Researcher: How can a nanobody cover a patch of aromatic and aliphatic side chains while satisfying the polar groups scattered among them? That is the problem on ribosomal silencing factor RsfS from Chloroflexota.

The target sequence, possibly a single domain, is: MNKLENSNSLDLSRRIVDIASDQKADDILLLDVRSQIYYTDFLVFFSMDTDRQINAVVRDIESQLKANGNTLYTKEGLAENGWVVMDFFDVIVHIFKPEVREIYQLEKFFEFGTELVRMI

The starting nanobody is: QVQLQESGGGLVQAGGSLRLSCAASGSIDRILLMGWYRQAPGKLRELVAAILDVGITNYADSVKGRFTISRDNAKNTVYLQMNSLKAEDTAVYYCNALVLLDGTLNSYWGQGTQVTVSS

The two are predicted to dock like this:
Amino acid sequence: MNKLENSNSLDLSRRIVDIASDQKADDILLLDVRSQIYYTDFLVFFSMDTDRQINAVVRDIESQLKANGNTLYTKEGLAENGWVVMDFFDVIVHIFKPEVREIYQLEKFFEFGTELVRMI
Amino acid sequence: QVQLQESGGGLVQAGGSLRLSCAASGSIDRILLMGWYRQAPGKLRELVAAILDVGITNYADSVKGRFTISRDNAKNTVYLQMNSLKAEDTAVYYCNALVLLDGTLNSYWGQGTQVTVSS
């Protein structure tokens, strides 16, 4: 049995946080929303300054998680528009340029969630 | 390619109520977020209320308990019920929608509707 194929959704979300941190993402937030909403277990939010940085972190997350047996369900948005969403079923990743993040304040929709990670 | 049409603004006495509507039309696969922002003269635009396609809402602290946002996904329309209006609520109210089309997320803004609350 491949050990990586047995990772749970919390381990998956923590791995995504580590990838984002290694890529120098800003303002990383991991929320536990289990039993609070029906469509996912964890939300990851972070900011990147440029299109290139967003595209690089998206490729890195997708590649590492696929190698780990976690298949991306959908990817929506474009880096040039400042908001990309990656849906891995049990974990949803929101990647923003800082200006777009401030406009929408998406994490405030989920204040009922438990903060597991907050990195500035 | 997407148009937002606001309605429902006007002049109202303090303590009164107004209901704003905003309908989205055009080529749309899904609207992830619809919301209302406002801007008073000499101030920055601020979030009032927003609602996700899954029904989860976010309200500015200054309007919690007084304003209610709702949406009709079949009509691509968002509503803002504004109760117990105060003079400080006077502003131009702008509708915003985050629209998904062919895998692309784009933000659209309405032209704005004036809300004036008299003392």

Modeller: All structures and binding outcomes here are computed, not measured. Numbering is sequential along each chain, with no antibody scheme. Each step mutates the template, meaning the best nanobody so far, and is compared with it.

Researcher: Take p.Leu98His, in CDR3, where leucine rests against target Trp83.

Modeller: It ranks lower, and the model finds no reliable binding mode. A polar imidazole may suit the space beside the indole less well than an aliphatic group. Leucine stays.

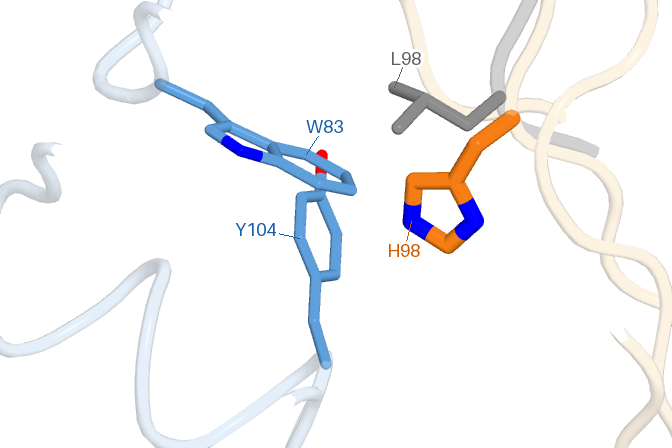
p.Leu98His near target Trp83 and Tyr104, with the old side chain gray, the new one orange and target residues blue. Each close-up shows one of several predicted models, with close polar atoms joined by dashes; some don't hold up in repeat predictions, and the text doesn't count them.

Researcher: Ser107, also in CDR3, hydrogen-bonds to target Tyr104. What about p.Ser107Glu?

Modeller: That is predicted to weaken binding, so serine remains. The complex becomes uncertain; perhaps glutamate overreaches where a short hydroxyl fits, or its charge loses too much water.

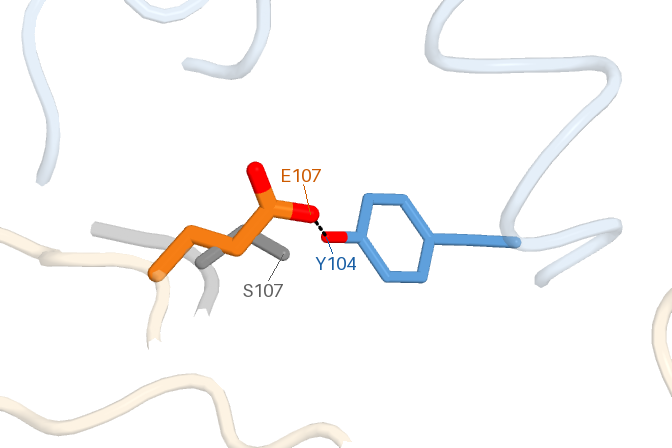
p.Ser107Glu beside target Tyr104.

Researcher: In CDR2, Asn58 lies against target Lys108 and Phe109. How does p.Asn58Val fare?

Modeller: It is less likely to bind, by the model, and is dropped. With no trustworthy structure, I can only infer that the amide offers something a branched hydrocarbon lacks.

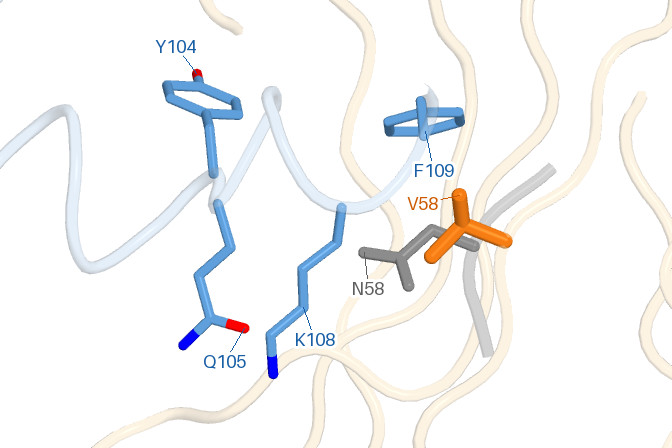
p.Asn58Val with target Tyr104, Gln105, Lys108 and Phe109.

Researcher: And p.Ile51Trp/p.Leu105Asn? Ile51 in CDR2 grazes target Phe109. Leu105 in CDR3 touches target Gly77, and its backbone hydrogen-bonds to target Asn81.

Modeller: The pair ranks lower and has no settled placement, leaving the template unchanged. Tryptophan could crowd CDR2, or asparagine could give up useful nonpolar contact.

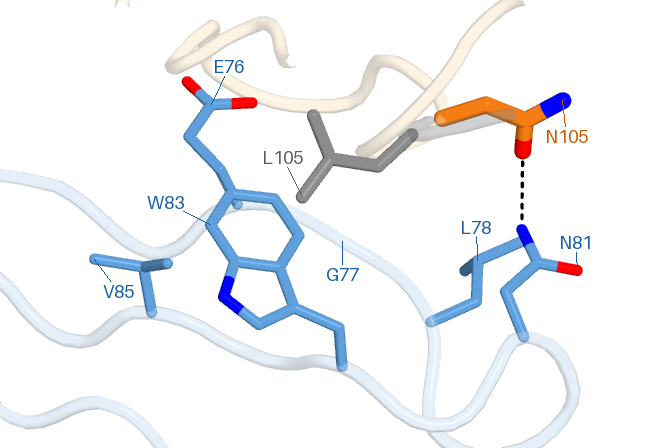
p.Leu105Asn among target Glu76, Gly77, Leu78, Asn81, Trp83 and Val85.

Researcher: Next is p.Leu52Val/p.Thr104Asn. Leu52 in CDR2 meets target Leu106, Phe109 and Phe110, while Thr104 in CDR3 leans on target Leu78.

Modeller: This is predicted to weaken binding sharply, and neither is kept. The model cannot dock it convincingly. Both mutations trim hydrocarbon facing nonpolar partners, but this step cannot separate their effects.

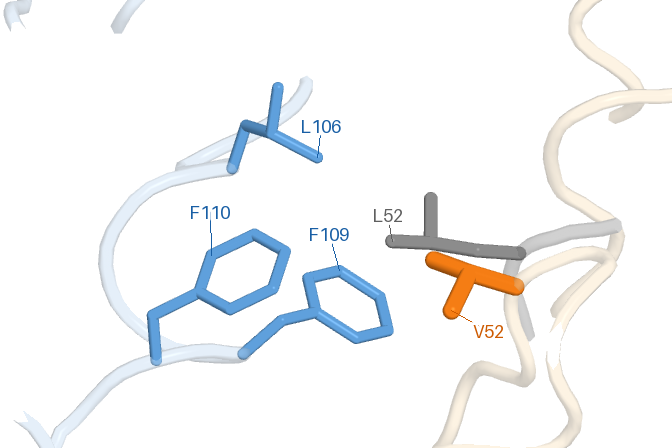
p.Leu52Val facing target Leu106, Phe109 and Phe110.

Researcher: What does p.Leu100Pro do? That CDR3 leucine sits against target Glu76.

Modeller: It ranks far higher and becomes the template. Proline only brushes Glu76, but binder Asn58 gains a hydrogen bond to the backbone of target Gln105, and binder Leu105 reaches target Trp83. Since proline restricts backbone rotation, it may favor a loop shape that seats the nanobody better.

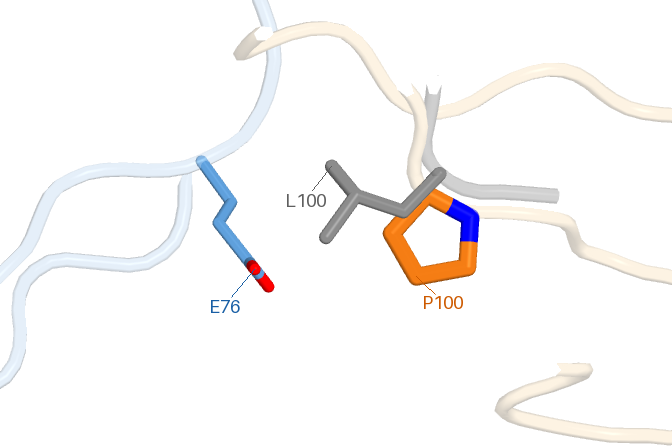
p.Leu100Pro next to target Glu76.

Researcher: Then p.Pro100Ile/p.Leu101Gln. Pro100 has that light touch on target Glu76, and Leu101 has no lasting target contact.

Modeller: Together they rank far lower, so the proline template stands. Ile100 lies against Glu76, and Gln101 stays off the target. Binder Asn106 gains a hydrogen bond to target Asn81, while binder Asn58 loses its bond to target Gln105. The loop may be shifting, through either mutation.

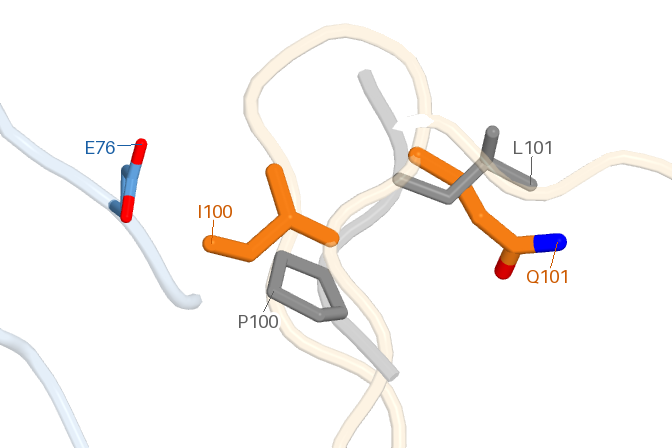
p.Pro100Ile/p.Leu101Gln with target Glu76.

Researcher: How about p.Asn58Tyr? The asparagine now bonds to the target's Gln105 backbone, besides touching Lys108 and Phe109.

Modeller: Tyrosine is much less likely to bind, by the model, and is discarded. No dependable complex emerges. Its hydroxyl probably sits too far out to replace the amide, which fits the idea that this spot needs compact polarity.

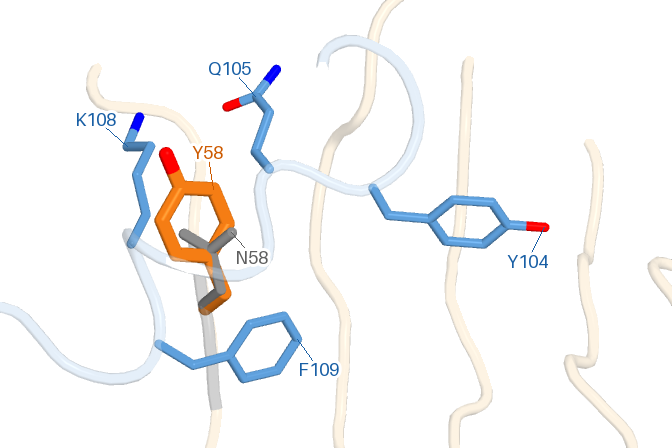
p.Asn58Tyr laid onto the template's pose, with target Tyr104, Gln105, Lys108 and Phe109.

Researcher: Consider p.Thr57Leu/p.Leu105Val. Thr57 in CDR2 skims target Phe109, and Leu105 contacts target Glu76, Gly77 and Trp83.

Modeller: The template holds, as this variant ranks far lower and its orientation is unresolved. Valine may fall short of the indole, although the loss of threonine could also be responsible.

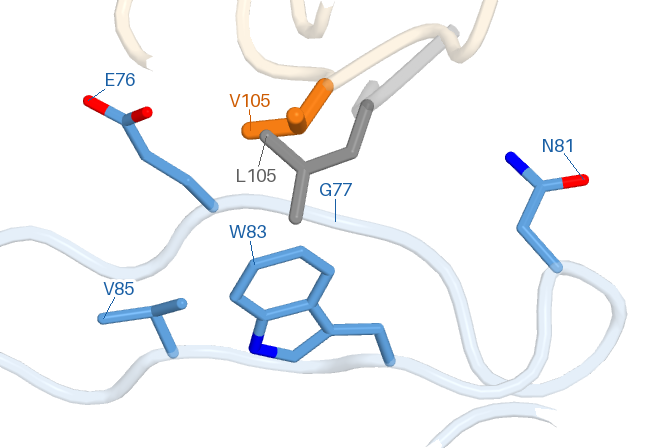
p.Leu105Val near target Glu76, Gly77, Asn81, Trp83 and Val85.

Researcher: What of p.Leu33Pro/p.Ile56Phe? Leu33 in CDR1 touches target Tyr104 and Phe109; Ile56 in CDR2 touches target Phe109, Phe110 and Phe112.

Modeller: They are predicted to weaken binding greatly and are set aside. The model offers no firm arrangement. Proline removes a backbone NH and could distort CDR1, while another ring might overfill the phenylalanine cluster.

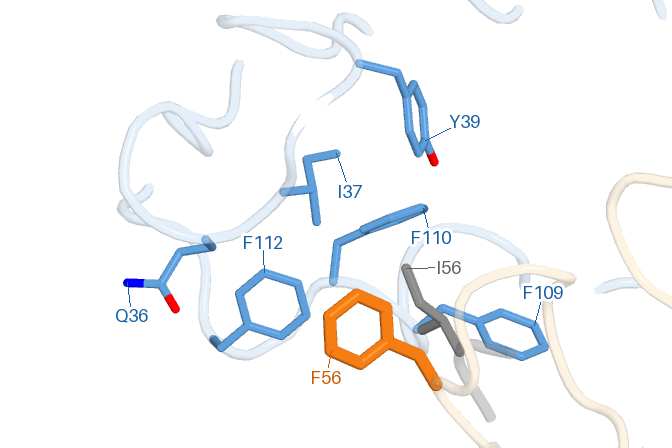
p.Ile56Phe with target Gln36, Ile37, Tyr39, Phe109, Phe110 and Phe112.

Researcher: Now p.Asn58Glu/p.Leu98Lys, replacing the amide bonded to target Gln105 and the leucine against target Trp83.

Modeller: This ranks far lower, without a credible complex, and both residues revert. Glutamate cannot donate a hydrogen bond as asparagine can, and lysine may bury a charge beside the indole. Either could explain it.

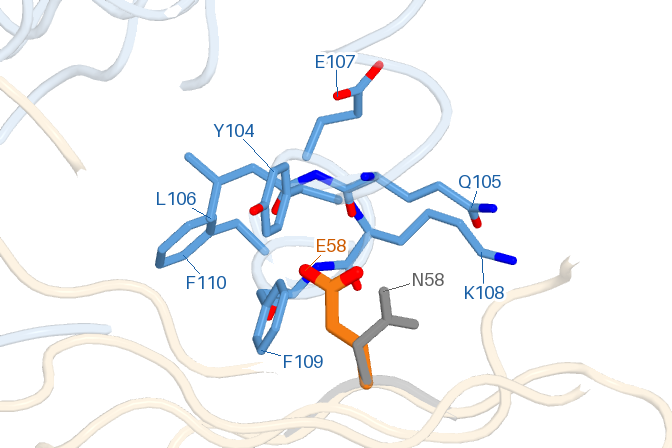
p.Asn58Glu laid onto the template's pose, beside target residues Tyr104 through Phe110.

Researcher: And p.Ala50Ile/p.Pro100His? Ala50 in CDR2 lies against target Phe109, and Pro100 just reaches target Glu76.

Modeller: The result is far less likely to bind, by the model, so neither carries forward. Its placement is doubtful. Isoleucine may not fit where a methyl meets the ring, or histidine may alter the CDR3 conformation.

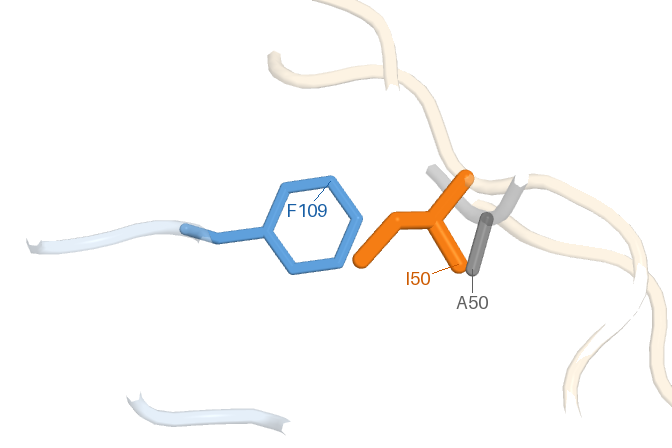
p.Ala50Ile facing target Phe109.

Researcher: What happens with p.Leu52Val alone? In this template, the leucine contacts target Phe109 and Phe110.

Modeller: Binding is predicted to weaken greatly, with no well-defined complex, and leucine is retained. Here the loss belongs to a single mutation. Valine is also hydrophobic, so the position probably depends on leucine's reach and shape.

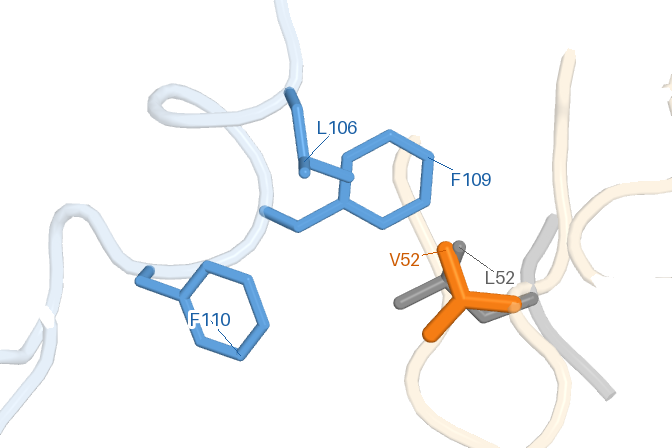
p.Leu52Val beside target Leu106, Phe109 and Phe110.

Researcher: Take p.Leu33Lys/p.Asn58Val. Leu33 rests on target Tyr104 and Phe109, and Asn58 holds the backbone of target Gln105.

Modeller: It ranks far lower, cannot be positioned reliably, and is dropped. Valine at 58 already ranks lower by itself in the starting design. A charge between aromatic rings may add a penalty, but lysine's share is unknown.

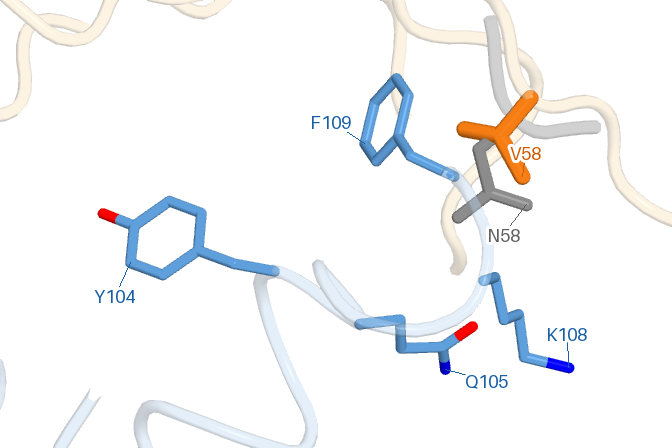
p.Asn58Val near target Tyr104, Gln105, Lys108 and Phe109.

Researcher: What about p.Leu98Ala/p.Thr104Asp, where leucine meets target Trp83 and threonine meets target Leu78?

Modeller: That is predicted to strengthen binding, and both enter the template. Ala98 touches target Trp83 and Tyr104. Asp104 stays against target Leu78 and hydrogen-bonds to its backbone and to target Asn81. Binder Leu32 in CDR1 also reaches Trp83. Unlike histidine or lysine, alanine may let the surfaces close together while aspartate secures the loop, though neither can be credited separately.

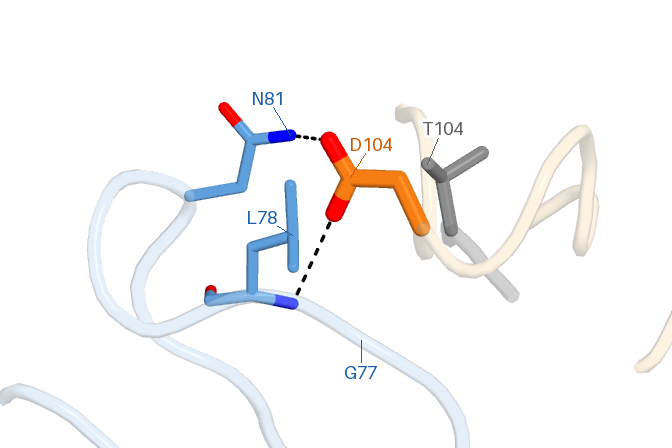
p.Thr104Asp with target Gly77, Leu78 and Asn81.

Researcher: Next comes p.Val54Thr/p.Pro100Ile. Val54 in CDR2 touches target Tyr39, and Pro100 now rests against target Glu76.

Modeller: The pair ranks higher and is the new template. Both positions keep their partners. Binder Asn96 now touches and hydrogen-bonds to target Tyr104, and framework Trp109 meets target Ile103, although binder Asp104 loses its bond to the target's Leu78 backbone. Threonine keeps valine's shape while adding a hydroxyl, which may suit a partly exposed site.

Ile100 also appears in the much lower-ranked pair with Gln101, so its effect may depend on its neighbors, or glutamine may explain that loss. Proline is evidently not essential in this setting.

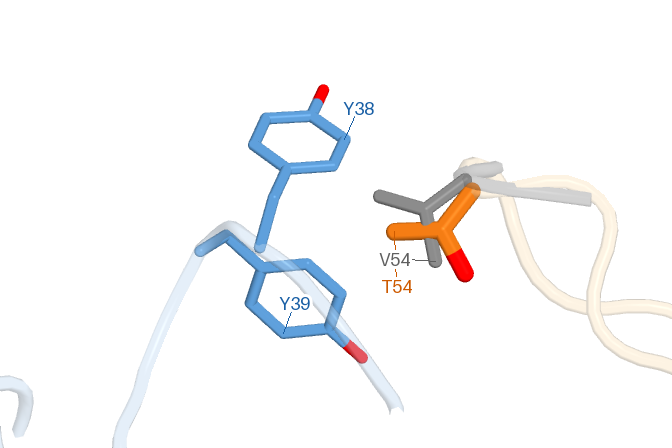
p.Val54Thr beside target Tyr38 and Tyr39.

Researcher: How does p.Leu33Ile/p.Asp104Ser compare? Leu33 contacts target Tyr104 and Phe109, and Asp104 lies against target Leu78.

Modeller: It ranks about the same, so the template stays. Ile33 keeps target Tyr104 and trades Phe109 for Trp83. Ser104 still touches Leu78, and binder Ser107 settles against Tyr104. Both replacements seem tolerable, unless their effects cancel, which suggests that the aspartate's charge is dispensable here.

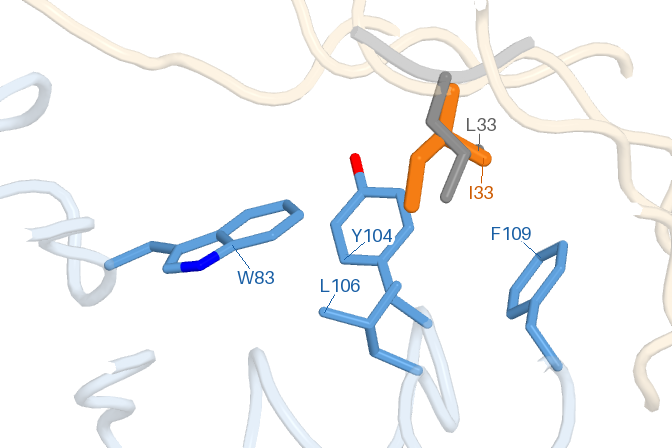
p.Leu33Ile among target Trp83, Tyr104, Leu106 and Phe109.

Researcher: And p.Gly103Lys/p.Leu105Phe? Gly103 in CDR3 makes a backbone-to-backbone hydrogen bond with target Gly77, and Leu105 rests on target Trp83.

Modeller: This is less likely to bind, by the model, and is not kept. Lys103 preserves the backbone bond. Phe105 spreads over target Glu76, Gly77, Trp83 and Val85, and its backbone bonds to target Asn81. These contacts do not explain the decline; strain from replacing a flexible glycine is one possibility.

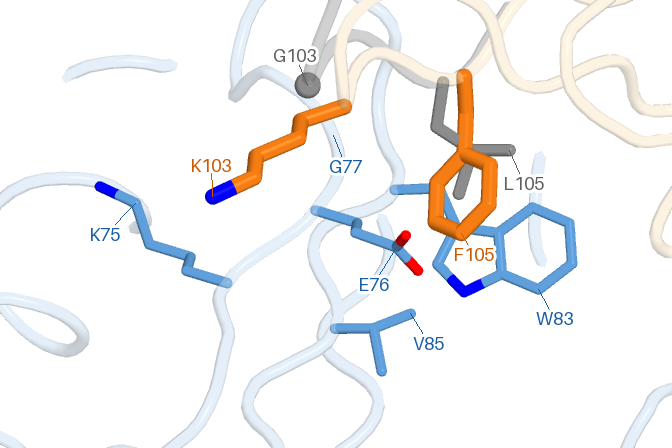
p.Gly103Lys/p.Leu105Phe with target Lys75, Glu76, Gly77, Trp83 and Val85.

Researcher: Which design is best overall?

Modeller: The one carrying p.Val54Thr/p.Leu98Ala/p.Leu100Ile/p.Thr104Asp. It ranks far higher than the start, and its interface is predicted with confidence.

Its sequence is: QVQLQESGGGLVQAGGSLRLSCAASGSIDRILLMGWYRQAPGKLRELVAAILDTGITNYADSVKGRFTISRDNAKNTVYLQMNSLKAEDTAVYYCNAAVILDGDLNSYWGQGTQVTVSS

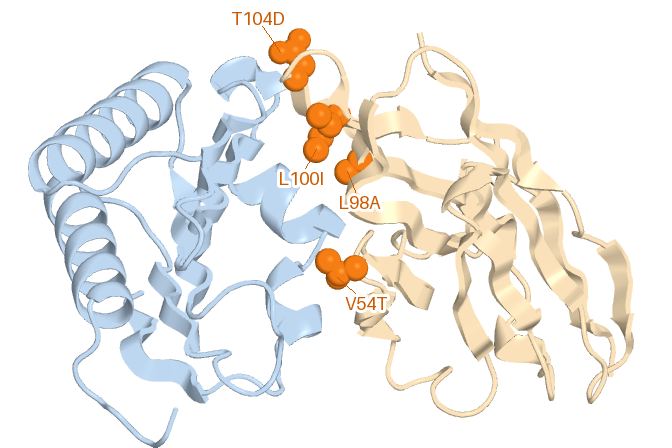
The final complex, with the target pale blue, the binder pale orange and side chains that differ from the start as orange spheres.

Researcher: So what does this target want from a binder?

Modeller: The predictions favor well-fitted aliphatic side chains against its aromatic rings. Binder Ala50, Leu52 and Ile56 cover target Phe109, with the latter two reaching Phe110, and the evidence is clearest for Leu52. Beside them, position 58 prefers asparagine to valine or tyrosine. Around target Trp83 and Tyr104, the favored combination is Leu32, leucine or isoleucine at 33, a small Ala98 and Leu105.

Short polar groups complete the modelled interface: binder Asn96 and Ser107 bond to target Tyr104, and binder Asn106 to target Asn81. Aspartate or serine appears acceptable at binder position 104, while proline or isoleucine can serve at 100, depending on context. Binder Arg30's salt bridge to target Glu76 and framework Tyr37's bond to the target's Ile103 backbone persist, but are untested, as is Gly103's bond to target Gly77 apart from the paired lysine variant.

The predictions argue against shortening Leu52, replacing Asn58, or putting histidine at 98 or glutamate at 107. More tentatively, since the evidence comes from paired mutations, they disfavor extra bulk at 50, 51 and 56, lysine at 33 or 98, and proline at 33.